Substitutions in a minibinder against an Enterobacteriaceae lysozyme

The surface this binder covers on its target, a lysozyme from Enterobacteriaceae, is mostly helical, with aromatic and aliphatic side chains alongside several charged ones.

Target sequence: MPHISSRFSSACIAFIKQWQGLSLEKYRDRQGNWVIGYGHMLTPDETLTFITPDQAEAFLLDDLNSCDILLQNCLPELNDRFQRETLIALMFSIGHQRFLSLINTGDISQPEISGLRI

Starting minibinder, 71 residues: PGRRGPFRHAFMDLVESLERRPGEPVTEEDRAEAERIIASFPNEDSQRILAAAIRLVFRGVDLAARRAAAQ

Here is the predicted structure of the unmutated complex.
Amino acid sequence: MPHISSRFSSACIAFIKQWQGLSLEKYRDRQGNWVIGYGHMLTPDETLTFITPDQAEAFLLDDLNSCDILLQNCLPELNDRFQRETLIALMFSIGHQRFLSLINTGDISQPEISGLRI
Amino acid sequence: PGRRGPFRHAFMDLVESLERRPGEPVTEEDRAEAERIIASFPNEDSQRILAAAIRLVFRGVDLAARRAAAQ
């Protein structure tokens, strides 16, 4: 995969980092999940307690790539960078399941997405 | 961690509030809360991304309310 800066704008990265905040030590979120870095949810197999800033960046890239893959699967014709990054920000904000529900019910549709402009 | 996320908590509170009112349109109180959340970001680029995301959520809520009213 390309580097994070070649796939995503600096504004998107800055927004997500500010939204999530940085923790180099794992913590429990409101729902009881273990979280580390920029909001990376640890699986039960991951035993990490502390990470470095470089590891936090790597987790963020993995999570962004997962969001990008999900967008490619549910909205394969969406190519506009600002529109894609807005949806990724939405996924980080409300979670994948709420996001997919909005897409699947048609509450978020291509005409509404195409109306998003700088 | 979550210590840098007071606006994240406020946003999720707003989303959860909308979910507790299924079939109801977005209110002016909801819009005012959204403006406060957007304004809490320190830079215009982040505000613009968040505003766009909120607009999509609100349009979805209003569309669902129209569907409910038509039934």

At the start, the binder's first and third helices and a loop cover target F15, W19, L90 and I94, while salt bridges reach target R30, R98 and D107. All structures and outcomes here are computed, not measured. Each round makes substitutions in the running best, initially the starting design, and is compared with it.

1. Should we welcome A53Y/L56W or worry about it? Result: Binding is predicted to worsen. In the third helix, binder A53 lies against target L90, and binder L56 against target E112, I113 and L116. The variant cannot be placed reliably on the target. The large rings may crowd this region, though neither is tested alone.

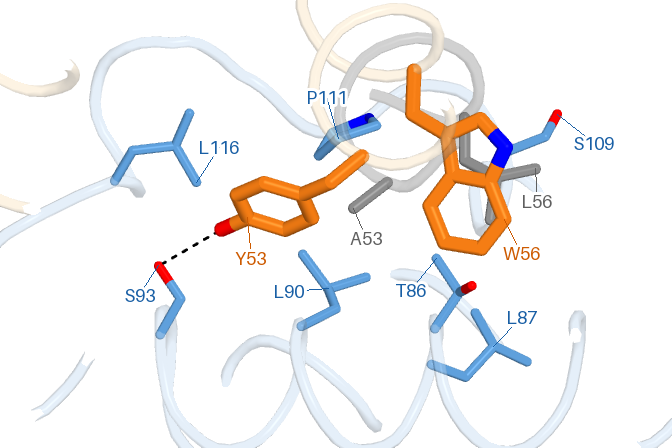
A53Y/L56W near target T86, L90 and L116, with old side chains gray, new ones orange and target residues blue. In every panel, a dashed line is a polar contact in that particular model; the discussion ignores those that don't recur across predictions.

2. Does R3P improve, impair or maintain binding? Result: It likely maintains predicted binding. Binder R3, in a loop, only grazes target L22. Proline rests against target S23 and Y27, and binder E16 gains a salt bridge to target R30, but these contacts bring no clear advantage. The starting design stays.

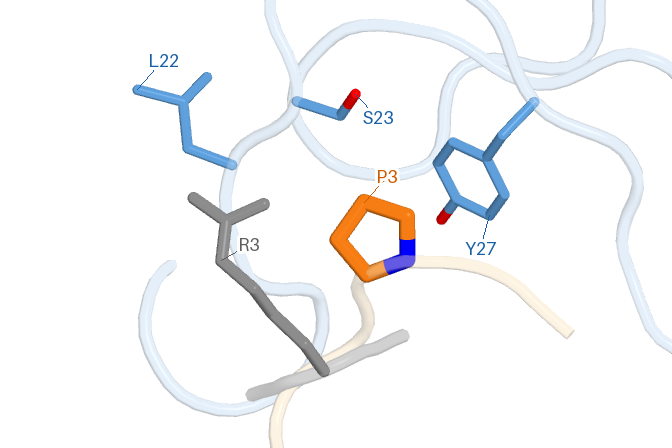
R3P beside target L22, S23 and Y27.

3. What happens when the binder carries R4E/G5S? Result: Predicted binding improves, and this becomes the running best. Binder R4 and G5 only brush target G21 and W19, respectively. Now E4 lies against target Y27, S5 hydrogen-bonds to the backbone of target W19, and binder E16 pairs with target R30. Serine adds a hydroxyl and is less flexible than glycine, which may steady the loop, but the credit belongs to the pair.

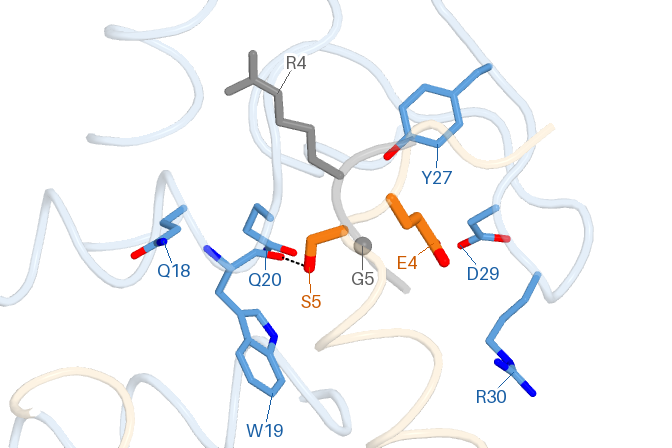
R4E/G5S near target W19, Y27 and R30, with the old binder laid onto the new pose.

4. Is E4K/F41L cause for hope or concern? Result: Binding is expected to weaken. Binder E4 meets target Y27, and binder F41 reaches from a loop to target F15, Q18 and W19. No dependable arrangement emerges for the variant. Losing a ring among aromatic neighbours is a plausible cause, though the charge reversal may also matter.

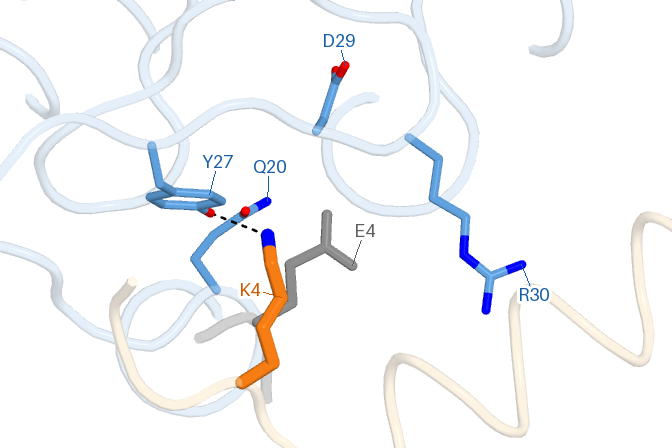
E4K near target Q20, Y27, D29 and R30.

5. Would you expect R8L/D13E/R48A to help, hurt or do neither? Result: Modelled binding holds level, and the substitutions are not kept. Binder L8 retains arginine's contact with target W19 but loses its hydrogen bond to target Q20. Binder E13 scarcely reaches target R30, the salt-bridge partner of D13. Binder position 48 shifts from target I118 to F82, and binder L56 picks up target L90. The lost polar contacts may be dispensable, or offset by the new packing.

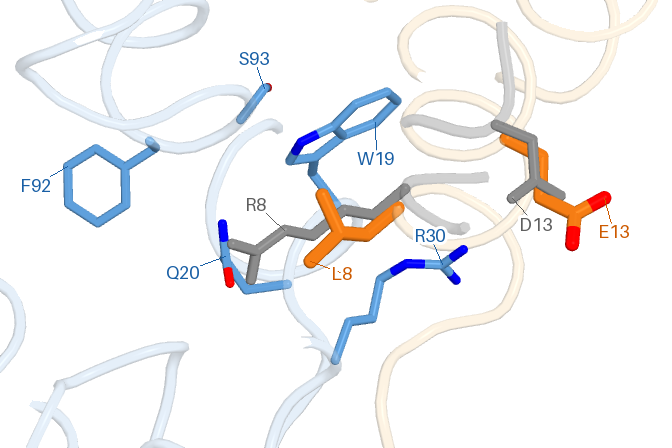
R8L/D13E near target W19, Q20 and R30.

6. How does binding respond to E4L/E16R/R48K? Result: It is predicted to deteriorate sharply. In the running best, binder E4 touches target Y27, E16 pairs with target R30, and R48 meets target I118. The variant has no trustworthy placement. Arginine at position 16 could turn attraction into repulsion, but its effect cannot be separated from the others.

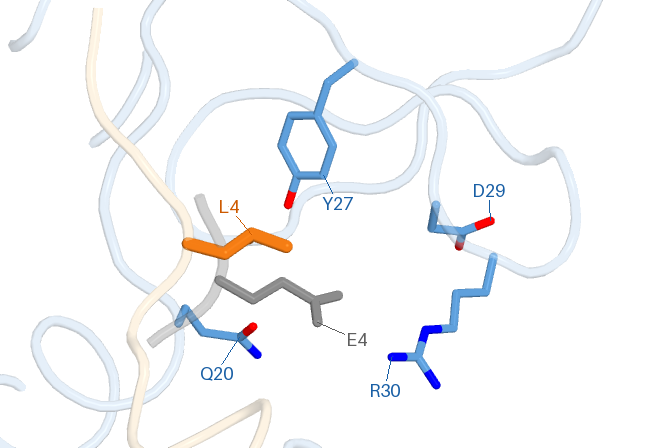
E4L near target Q20, Y27, D29 and R30.

7. Should F7Y/E19R/I49V please us or trouble us? Result: Binding is predicted to decline. Binder F7 contacts target W19, E19 forms a salt bridge with target R98, and I49 meets target F15. Afterward the binder's position is uncertain. Setting arginine opposite arginine may be costly, as may adding a hydroxyl or trimming a hydrophobic side chain.

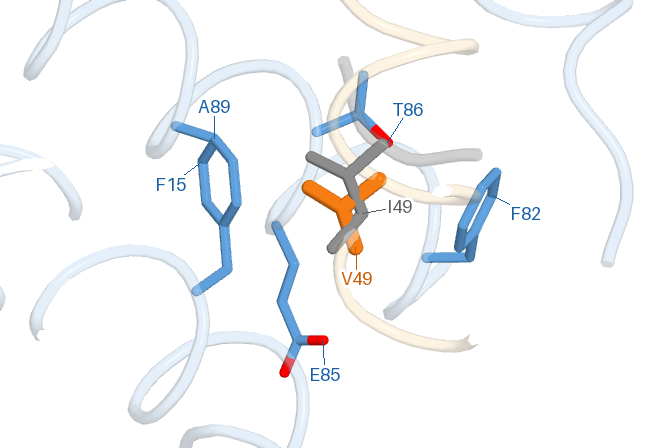
I49V near target F15, F82 and T86.

8. Does M12W strengthen, weaken or preserve binding? Result: It likely preserves predicted binding, so methionine stays. In the first helix, binder M12 leans on target R30, whereas tryptophan spreads across target Q31, I94 and R98. There seems to be room for a large ring here, but no reward for it.

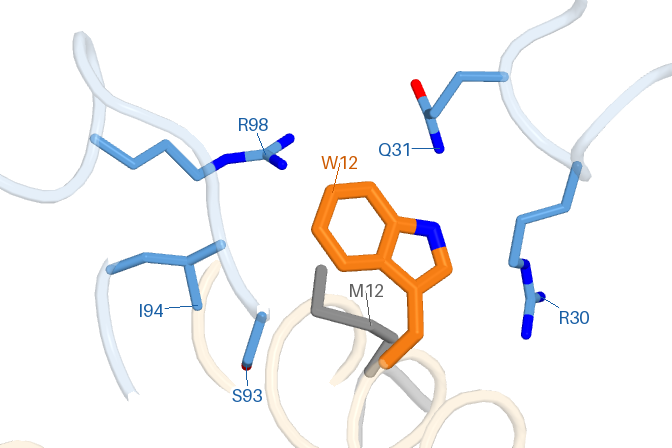
M12W among target R30, Q31, I94 and R98.

9. What does R67L do to binding? Result: Computed binding worsens. Binder R67, late in the third helix, forms a salt bridge with target D107, and the variant yields no reliable complex. Leucine cannot pair with a carboxylate, so the missing charge is a reasonable explanation.

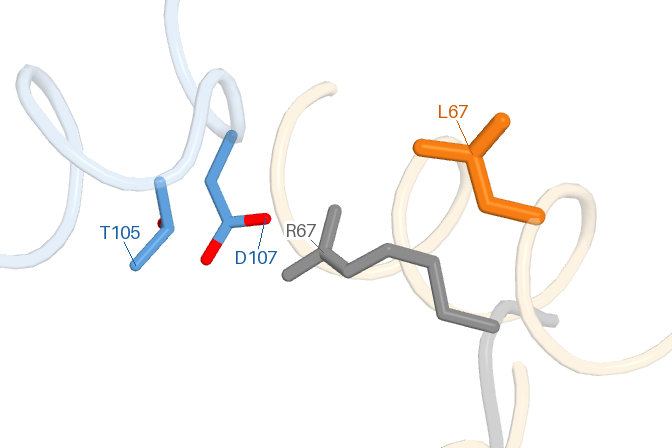
R67L beside target T105 and D107.

10. Would you be hopeful or wary about F41L/R67L? Result: Binding is predicted to suffer. Where binder F41 covers target F15, Q18 and W19, leucine only skims F15. Binder L67 loses the bridge to target D107 and finds no lasting partner. Elsewhere, binder R48 moves from target I118 to F82, and binder L56 gains target L90. The losses fit the explanations offered in rounds 4 and 9, although F41L is never tested alone.

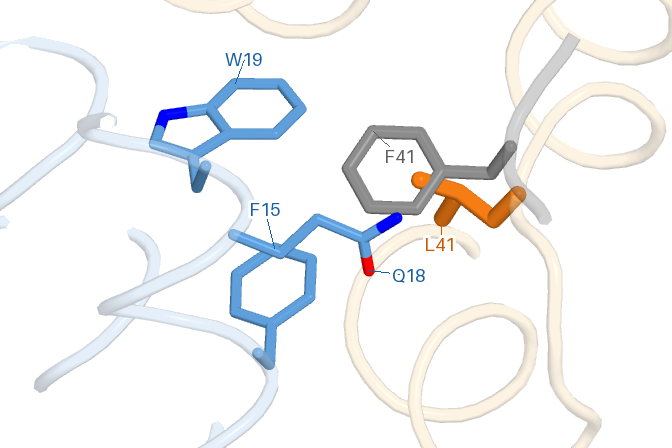
F41L beside target F15, Q18 and W19.

11. Will D13Y/L50W raise, lower or maintain affinity? Result: It likely lowers predicted affinity. Binder D13 pairs with target R30, and binder L50 sits against target W19; the variant's contacts cannot be assigned with confidence. Since round 5 gives up the same salt bridge without a net cost, crowding by tryptophan is the likelier suspect.

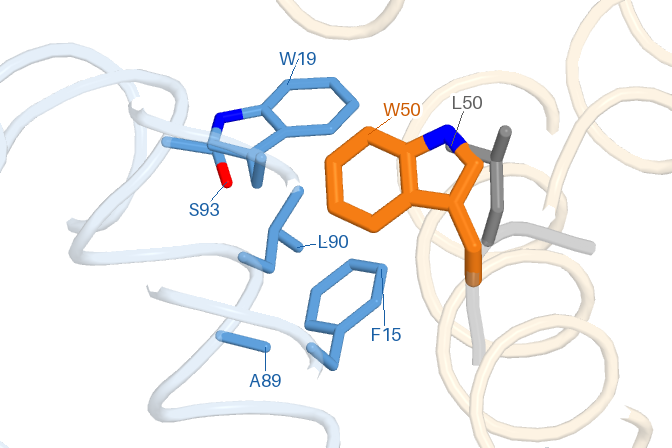
L50W near target F15, W19 and L90.

12. What becomes of binding with N43Y? Result: Modelled binding deteriorates. Binder N43 lies in a loop with no persistent target contact, and the tyrosine variant has no secure placement. The contacts do not explain this outcome.

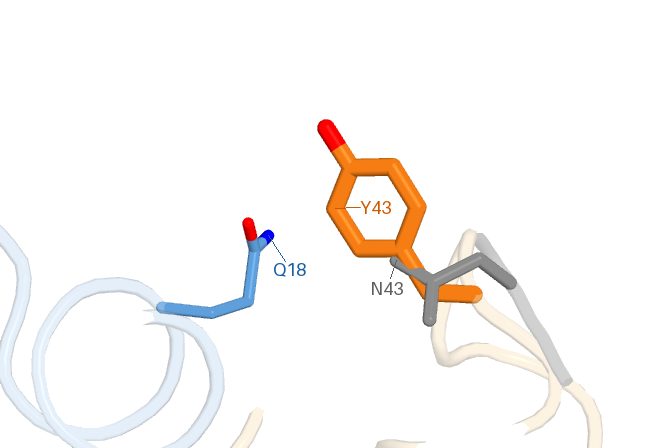
N43Y near target Q18.

13. Is R8T/F11V something to welcome or to fear? Result: Binding is expected to worsen. Binder R8 touches target W19 and hydrogen-bonds to target Q20, while binder F11 spans target W19, S93 and I94. With both shortened, no convincing complex emerges. Round 5 tolerates a replacement of R8, which suggests, without proving, that the lost ring matters more.

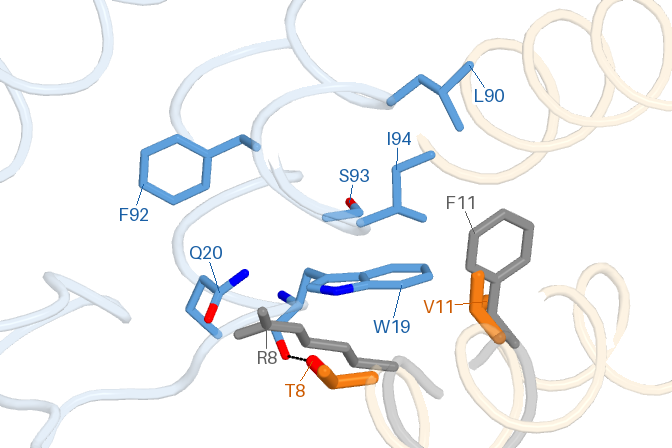
R8T/F11V near target W19, Q20, S93 and I94.

14. Do you estimate a gain, a loss or no change from A52E/R55Q? Result: A loss of binding is predicted. Binder A52 nestles against target F82, T86 and L116, while binder R55 lightly brushes target G115, L116 and R117. The variant's placement is unresolved. A carboxylate may be ill suited to the largely nonpolar surroundings of position 52.

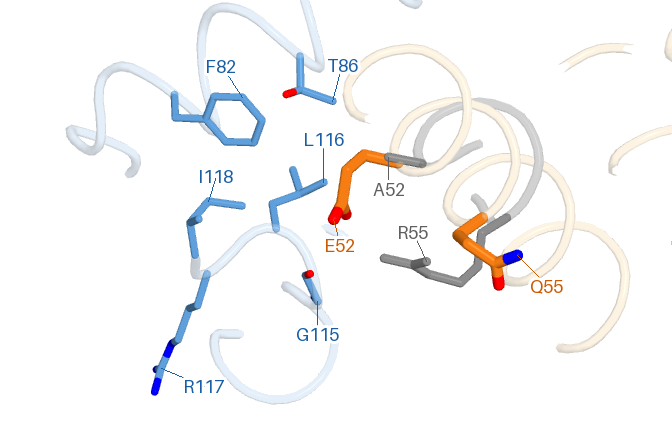
A52E/R55Q near target F82, T86, G115 and L116.

15. What happens when the binder carries L56V? Result: Predicted binding improves greatly, giving a new running best. Binder L56 contacts target I108 and L116; valine keeps L116 and meets target L87 and L90. Binder F11 also reaches target L90, and binder E16 lies against target R30 while forming a salt bridge with target R98. A shorter side chain that is still hydrophobic may let both helices seat better, consistent with the setback involving tryptophan here in round 1.

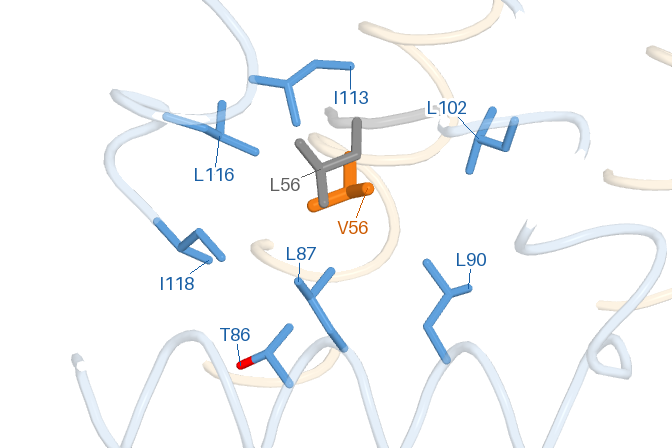
L56V among target L87, L90 and L116.

16. Should V57W encourage us or concern us? Result: Binding is predicted to weaken, so valine stays. Tryptophan keeps valine's contact with target L90 and adds target I94, while binder V15 gains target R98 and binder I49 gains target A11. However, binder F11, M12 and E16 lose their packing against target L90, I94 and R30, respectively. The ring appears to take up surface at the first helix's expense.

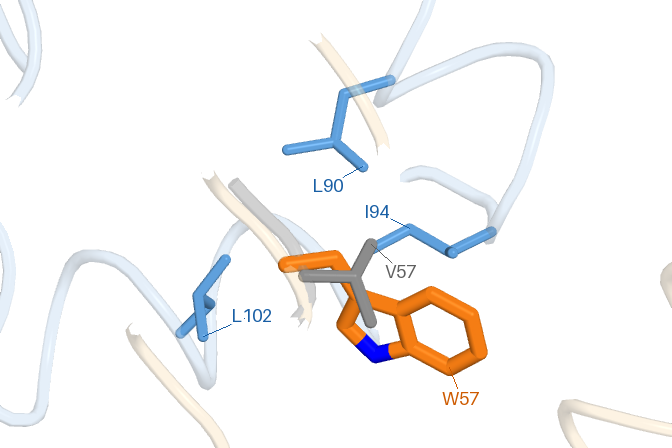
V57W beside target L90, I94 and L102.

17. Does E4R/F7E/A53M improve, impair or maintain binding? Result: It likely improves predicted binding, and all three substitutions carry forward. Binder position 4 trades target Y27 for contact with target V35, a hydrogen bond to Q20 and a salt bridge to D29. Binder E7 keeps target W19 but gives up Q18. Where binder A53 meets only target L90, methionine also reaches target F15, W19, T86 and A89. Binder S5 adds a backbone-to-backbone hydrogen bond with target W19. At target R30, binder H9 exchanges a hydrogen bond for packing, and binder M12 and E16 lose their packing. Flexible methionine may fill space that suits the rigid tyrosine of round 1 poorly, but no substitution is isolated. Notice that R4 does little in the starting design, so its new contacts probably depend on neighbours such as S5.

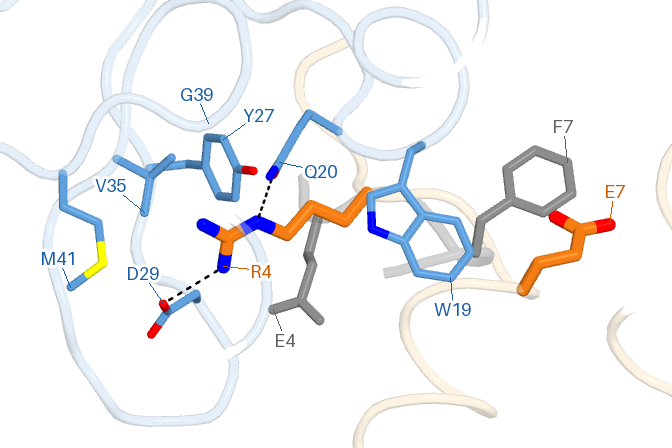
E4R/F7E near target W19, Q20, Y27, D29 and V35.

18. How does binding fare with R59N? Result: It is predicted to stay level, and arginine is retained. Binder R59 forms a salt bridge with target E112 and hydrogen-bonds to its backbone. Asparagine merely grazes target S114, and binder M53 loses target T86. These contacts apparently contribute little overall.

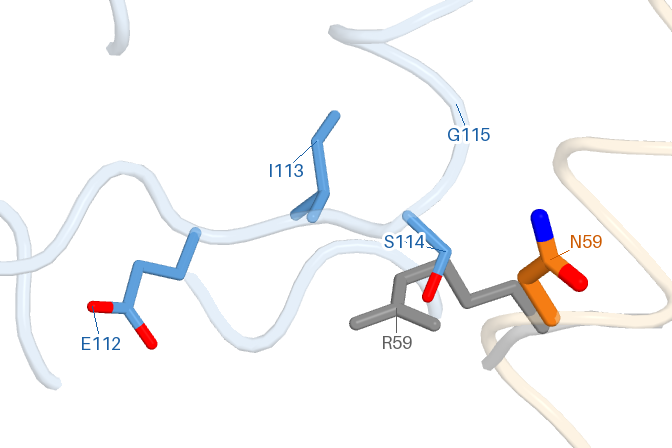
R59N near target E112, I113 and S114.

The best design overall comes from round 17 and is predicted to bind far better than the start. It carries G5S/F7E/A53M/L56V, with position 4 back at arginine.

Final sequence: PGRRSPERHAFMDLVESLERRPGEPVTEEDRAEAERIIASFPNEDSQRILAAMIRVVFRGVDLAARRAAAQ

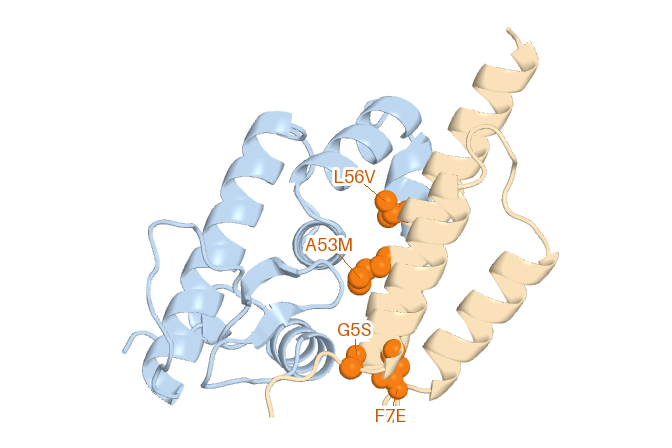
The whole final complex, with the target pale blue, the binder pale orange and side chains that differ from the start as orange spheres.

What, then, does this target want from a binder? The predictions favor well-fitted hydrophobic side chains over target F15, W19, L87, L90 and I94. The clearest case is valine at binder position 56, a large gain by itself. The best design surrounds it with methionine at 53, alanine at 52, leucine at 50 and valine at 57, and keeps phenylalanines at 11 and 41. Apart from position 57, the evidence for these comes from combined substitutions.

Around that core, the predictions favor binder S5 bonded to the backbone of target W19, R4 facing target Q20 and D29, acidic residues at 16 and 19 facing target R98, and arginine at 67. Of these, only R67 is tested alone, and its salt bridge is not among the final contacts. Binder positions 3, 12 and 59 tolerate the replacements tried.

The predictions argue against large rings at binder positions 43 and 57 and, less certainly, at 50, 53 and 56. Variants with a negative charge at 52 or positive charges at 16 or 19 also fare worse. On this surface, a side chain that lets its neighbours seat well seems worth more than one that simply touches more of the target.